Client: The target is antibiotic biosynthesis monooxygenase from Acetobacteraceae bacterium.

Target sequence: MKQLKSRESLSMSETKIFITATITVEPKMFASLEPVLRDCADLSQKEAACLRYEVGADVQKVGRFVLSEIWENEAGFKAHLATAHFKKLGETLKKLSGVLDVIQTTPFSTMP

Starting nanobody, numbered sequentially along the chain: EVQLVESGGGLVQAGGSLRLSCVASGITFDFGFVAWYRQPPGNERDWVATIWFTQTRYADSVKGRFTVSRDNAKNTLYLQMNSLEPEDTATYYCWDEADAIWGQGTLVTVSS

Backbone model:
Amino acid sequence: MKQLKSRESLSMSETKIFITATITVEPKMFASLEPVLRDCADLSQKEAACLRYEVGADVQKVGRFVLSEIWENEAGFKAHLATAHFKKLGETLKKLSGVLDVIQTTPFSTMP
Amino acid sequence: EVQLVESGGGLVQAGGSLRLSCVASGITFDFGFVAWYRQPPGNERDWVATIWFTQTRYADSVKGRFTVSRDNAKNTLYLQMNSLEPEDTATYYCWDEADAIWGQGTLVTVSS
């Protein structure tokens, strides 16, 4: 009989992880954040489990960024959170009093 | 040096409440999977709750009674435990997934 945690973990670990995130800093901190965020995006796109990593700046709110990410599985996403480039982003956000808000989603299925 | 230090354990009557704290040093708590586990006397560690940004997951046995939360300014993870039952008696540990590190634990004893 498999462990109960193993059954739930296998279900989550086998599915792609879809992430929508926002980062918000005071507008005056935009120049300080942008190069760190750009570097984090470049390195994240090179991770073996990364299927999508896109960052956009909100055209109507200076200092807000939207991230759209897809990871192959939960293990790959957890590995991303352990990388030096993600940790550097976290340290920078803390220094700049930035806010990172993250939502995991389940994509809607569309049928013809 | 990376350390996690739990506190807030103690003796409480059934139906009571406790809030546990886990203070991290040497790491940034804010952006990774962090979790509470518990080890009942003579048993293995069992998963209790996980927080990842604003998303939380709970073991079935604690849903509706326990709430995990995080204070990023204090680099502290919390576990609010309400409606405690004798079966909740255990040493409670916090876990940081990204660094694969445990705290030393804090003992909770729930008397009938």
């Amino acid at each position: 009989m498999k462990q109960l945690k193993s059954r739930e973990s296998l279900s989550m670990s086998e599915t792609k992880i879809f992430i929508t995130a926002t980062i918000t800093v005071e507008p005056k901190m935009f120049a300080s954040l942008e190069p760190v965020l750009r570097d984090c995006a470049d390195l994240s796109q090179k991770e073996a489990a990364c299927l999508r990593y896109e960052v956009g700046a909100d055209v109507q709110k200076v200092g807000r960024f939207v991230l759209s990410e897809i990871w192959e599985n939960e293990a790959g996403f957890k590995a991303h959170l352990a990388t030096a480039h993600f940790k550097k982003l976290g340290e920078t956000l803390k220094k700049l009093s930035g806010v990172l808000d993250v939502i995991q989603t389940t994509p809607f299925s569309t049928m013809p | 040096e990376v350390q996690l230090v739990e506190s807030g354990g103690g003796l409480v009557q059934a139906g009571g409440s406790l809030r546990l704290s886990c203070v991290a040093s040497g790491i940034t708590f804010d952006f990774g999977f962090v979790a509470w586990y518990r080890q009942p006397p003579g048993n293995e560690r069992d998963w209790v709750a996980t927080i990842w940004f604003t998303q939380t997951r709970y073991a079935d046995s604690v849903k509706g009674r326990f709430t995990v939360s995080r204070d990023n300014a204090k680099n502290t993870l919390y576990l609010q435990m309400n409606s405690l039952e004798p079966e909740d008696t255990a040493t409670y540990y916090c876990w940081d997934e990204a660094d694969a590190i445990w705290g030393q634990g804090t003992l909770v004893t729930v008397s009938s």

Consultant: Every structure and outcome here is predicted by computation, and none comes from a binding measurement.

Client: The first round is D99→G, in the nanobody's CDR3 loop. How does it compare with the start, our reference?

Consultant: It is inferior by the score. D99 forms a salt bridge with the target's K87, and with glycine there is no reliable pose. Having no side chain to meet K87, or a floppier loop, may be the cause.

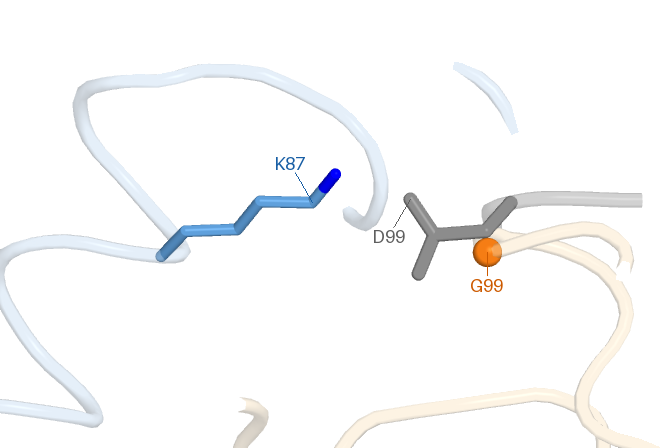
D99→G beside the target's K87, with the old side chain gray, the new residue orange and target residues blue. The close-ups each come from a single predicted structure, whose polar contacts are dashed; the text goes by what most predictions agree on, which may be fewer bonds.

Client: What about F31→Q in CDR1?

Consultant: By the score, that swap is inferior. F31 rests against the target's F86, G90 and L100, whereas the glutamine variant cannot be placed with confidence. A polar amide probably suits this greasy patch poorly.

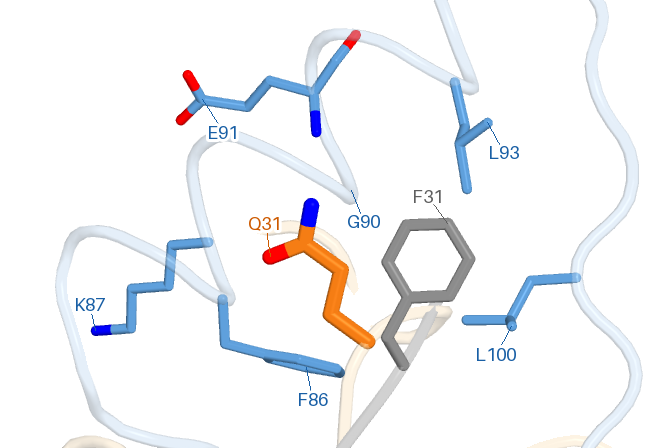
F31→Q with the target's F86, G90, L100 and nearby residues.

Client: And F33→L, in the same loop?

Consultant: The result is inferior to the reference. F33 lies against the target's F77, K78 and L81, and leucine leaves the pose uncertain. It is still hydrophobic, so the ring's size or flat shape seems to matter.

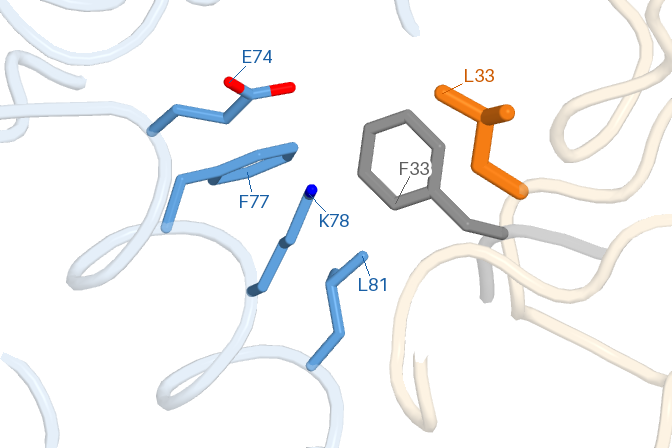
F33→L among the target's E74, F77, K78 and L81.

Client: How does Q55→I in CDR2 fare?

Consultant: It scores about level, so the reference stays. The pose shifts, but isoleucine leans on the target's Q104 as glutamine does, suggesting that this contact can do without the binder's amide.

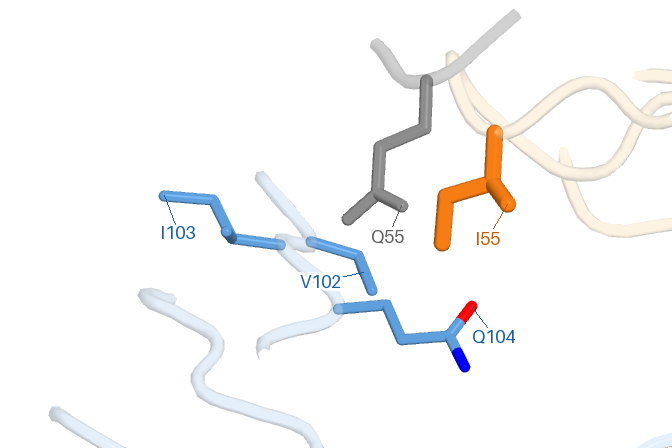
Q55→I near the target's V102, I103 and Q104.

Client: What happens with E97→W in CDR3?

Consultant: The score rates it inferior. E97 both touches the target's K78 and forms a salt bridge with it. Tryptophan, which yields no dependable pose, removes the charge and adds bulk, and either could be responsible.

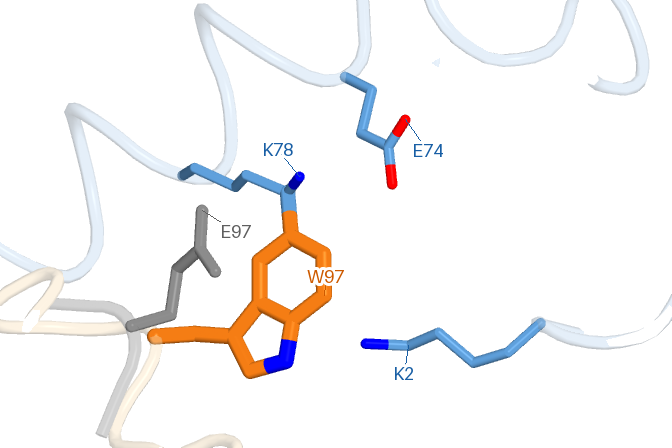
E97→W with the target's K2, E74 and K78.

Client: And F53→L in CDR2?

Consultant: This round gives an inferior design. F53 covers L100 and V102 in a target strand, and with leucine the placement becomes doubtful. A smaller side chain may not span those hydrophobic residues as well.

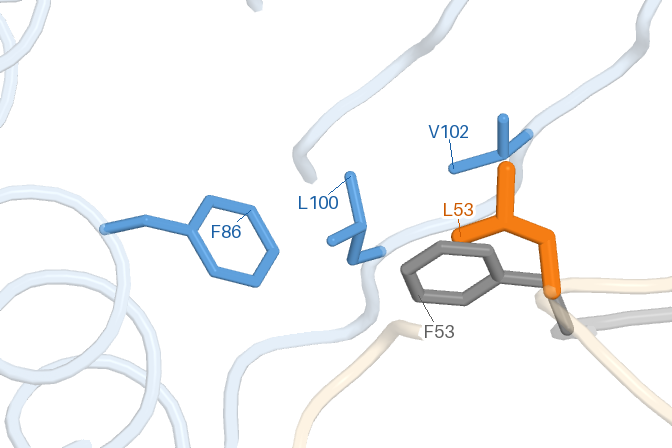
F53→L, overlaid on the reference pose, by the target's F86, L100 and V102.

Client: What does E97→Q do?

Consultant: It comes out inferior by the score, with no trustworthy pose. Glutamine is close to glutamate in size but cannot form the salt bridge to the target's K78, which points to the negative charge as the useful feature.

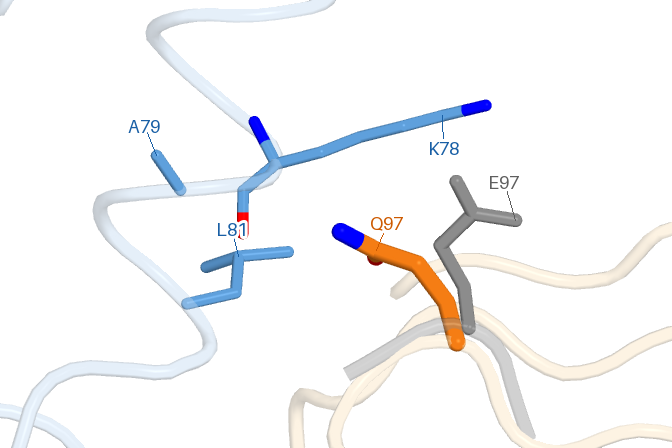
E97→Q, overlaid on the reference pose, by the target's K78, A79 and L81.

Client: How about R57→N in CDR2?

Consultant: The variant is inferior to the reference. R57 pairs with E74 on a target helix, while the asparagine version has no clear docking position. Short and neutral, it presumably lacks both the reach and the charge for that pairing.

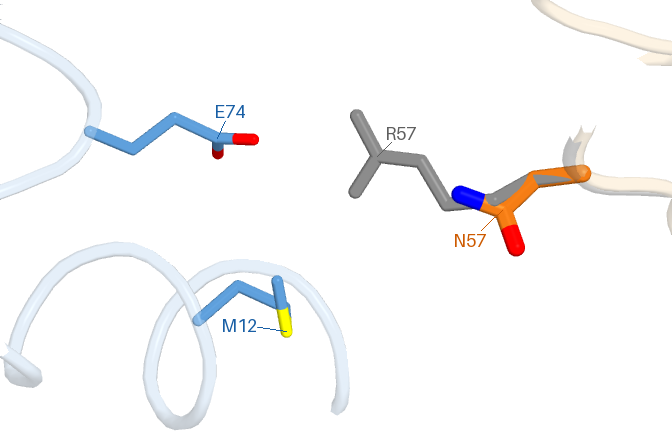
R57→N, overlaid on the reference pose, with the target's M12 and E74.

Client: What comes of F33→E?

Consultant: An inferior score. The ring's contacts with the target's F77, K78 and L81 give way to an uncertain pose. Glutamate could in principle pair with K78, but this result and the leucine one suggest that the site prefers a broad nonpolar face.

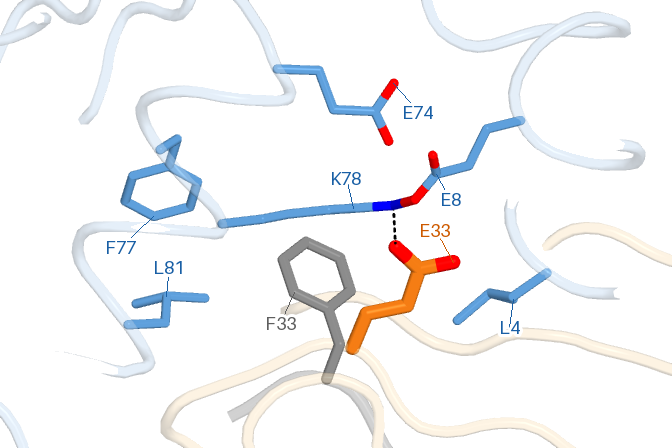
F33→E amid target residues including E74, F77, K78 and L81.

Client: And Q55→W?

Consultant: By the score it is inferior. Glutamine sits against the target's Q104, and no convincing pose emerges with tryptophan. Since isoleucine is tolerated, bulk is a likelier problem than lost polarity.

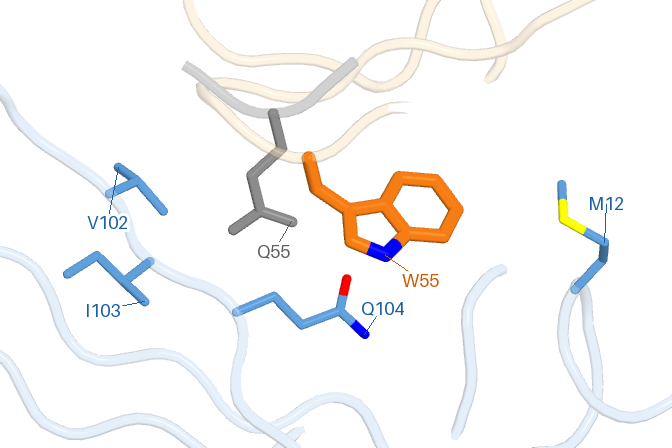
Q55→W near the target's M12, V102, I103 and Q104.

Client: How does G32→Y in CDR1 turn out?

Consultant: It is far superior by the score and becomes the reference. Glycine only grazes the target's L81, whereas tyrosine settles against both L81 and F86. The pose shifts, and the binder's W52 loses contact with the target's Q104. Covering more hydrophobic surface apparently outweighs that loss.

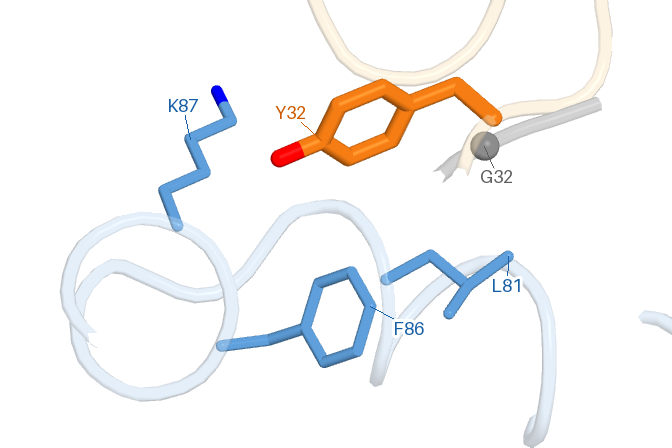
G32→Y beside the target's L81, F86 and K87.

Client: With Y32 carried forward, what does E97→P do?

Consultant: That swap is far inferior to the new reference. E97's salt bridge to the target's K78 is no longer possible, and the pose is unreliable. Proline may also distort CDR3, though lost charge is common to every swap tried here.

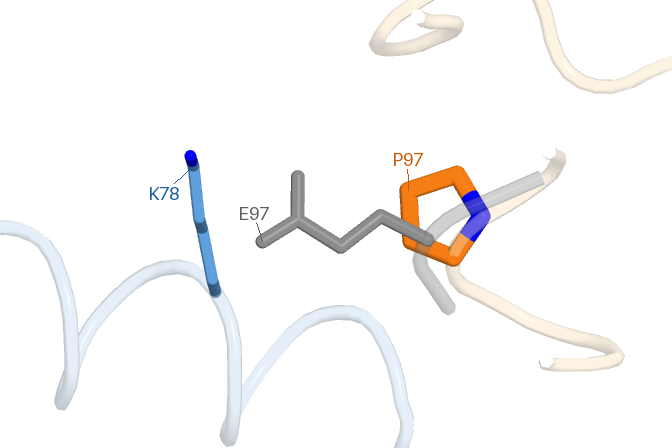
E97→P, overlaid on the reference pose, beside the target's K78.

Client: And F31→R?

Consultant: Inferior by a wide margin. In this reference F31 touches the target's F86, G90, K94 and L100, and the arginine variant finds no settled placement. Like glutamine, it brings a polar group to a largely nonpolar patch, and K94 may repel it too.

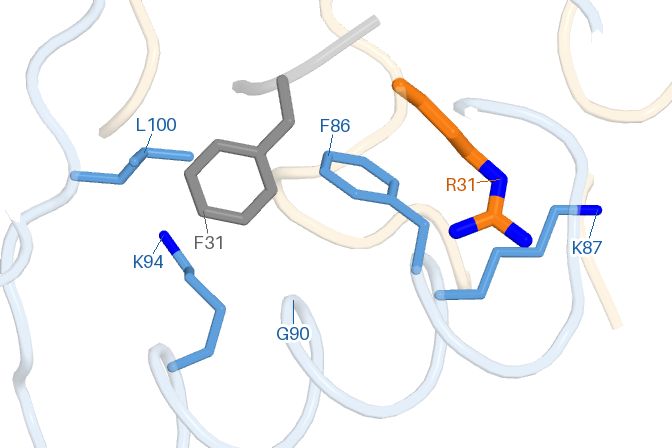
F31→R, overlaid on the reference pose, among the target's F86, K87, G90, K94 and L100.

Client: What about D99→F?

Consultant: The score rates it superior, so F99 joins Y32 in the reference. The salt bridge to the target's K87 is replaced by a ring lying against that lysine, and the binder's A98 gains a backbone hydrogen bond to K87. Lysine has a long hydrocarbon stem as well as a charged tip. Taken with the glycine result, this suggests that position 99 needs a side chain that engages K87, though not necessarily an acidic one.

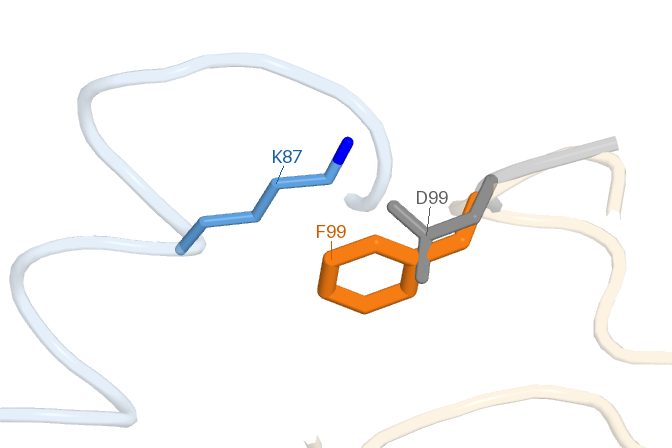
D99→F beside the target's K87.

Client: How does F53→R fare on that background?

Consultant: It is far inferior by the score. F53 rests on the target's L100 and V102, and arginine leaves the complex poorly defined. Those side chains offer a charge no partner, and with leucine also falling short, an aromatic ring looks preferable.

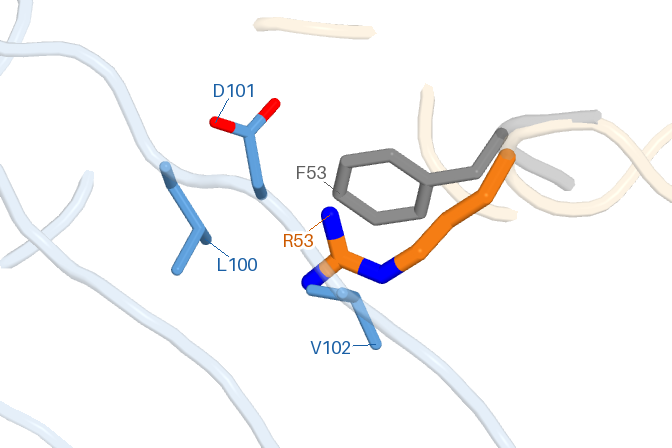
F53→R, overlaid on the reference pose, by the target's L100, D101 and V102.

Client: And Y32→L?

Consultant: This round's design is greatly inferior. Tyrosine contacts the target's L81 and F86, but leucine gives no credible pose. Hydrophobicity alone seems insufficient, and the ring's reach or shape may be what fits.

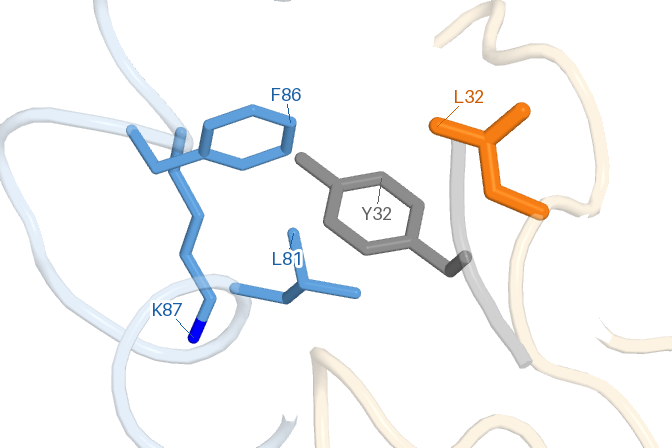
Y32→L, overlaid on the reference pose, by the target's L81, F86 and K87.

Client: What is the outcome of A98→Q in CDR3?

Consultant: By the score, it is far inferior. A98 nestles against the target's A82 while its backbone hydrogen-bonds to K87, and with glutamine the arrangement is uncertain. There may be too little room for a longer side chain.

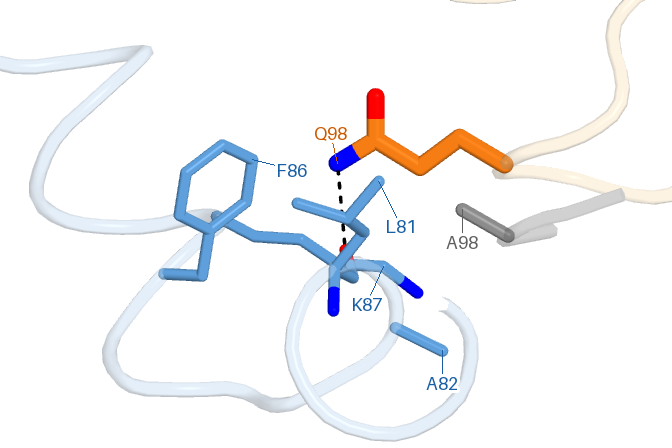
A98→Q among the target's L81, A82, F86 and K87.

Client: Which design is best overall?

Consultant: The one carrying G32→Y and D99→F. It is far superior to the start by the score, and its interface is predicted with confidence.

Final sequence: EVQLVESGGGLVQAGGSLRLSCVASGITFDFYFVAWYRQPPGNERDWVATIWFTQTRYADSVKGRFTVSRDNAKNTLYLQMNSLEPEDTATYYCWDEAFAIWGQGTLVTVSS

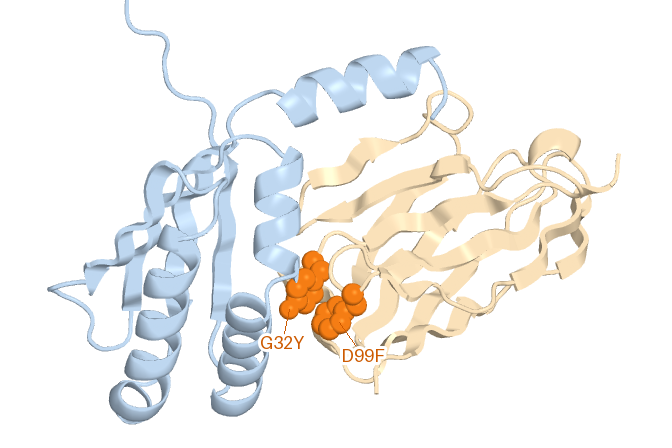
The whole final complex, with the target pale blue, the binder pale orange and the side chains from G32→Y and D99→F as orange spheres.

Client: So what does this target want from a binder?

Consultant: The predictions favor an aromatic core. In CDR1, F31, Y32 and F33 cover the target's helical surface around F77, L81 and F86, with the largest gain coming from the ring at 32. In CDR2, F53 lies on the target's L100 and V102, and W52 meets I19, F77 and V102, although no swap tests W52.

Around that core they favor matched charges: an acid at binder position 97 for the target's K78, and arginine at 57 for E74, even though it ends up near the like-charged K78. The binder's D30 also pairs with the target's K94, but is untested. In CDR3 they favor a small residue at 98 and phenylalanine at 99, against the target's K87. Binder position 55 accepts isoleucine as well as glutamine, which hydrogen-bonds to the target's Q104 in the final model.

They weigh against trading the rings at 31, 32, 33 or 53 for the aliphatic, polar or charged residues tried there, removing the charge at 57 or 97, adding much bulk at 55, lengthening 98, or cutting 99 back to glycine.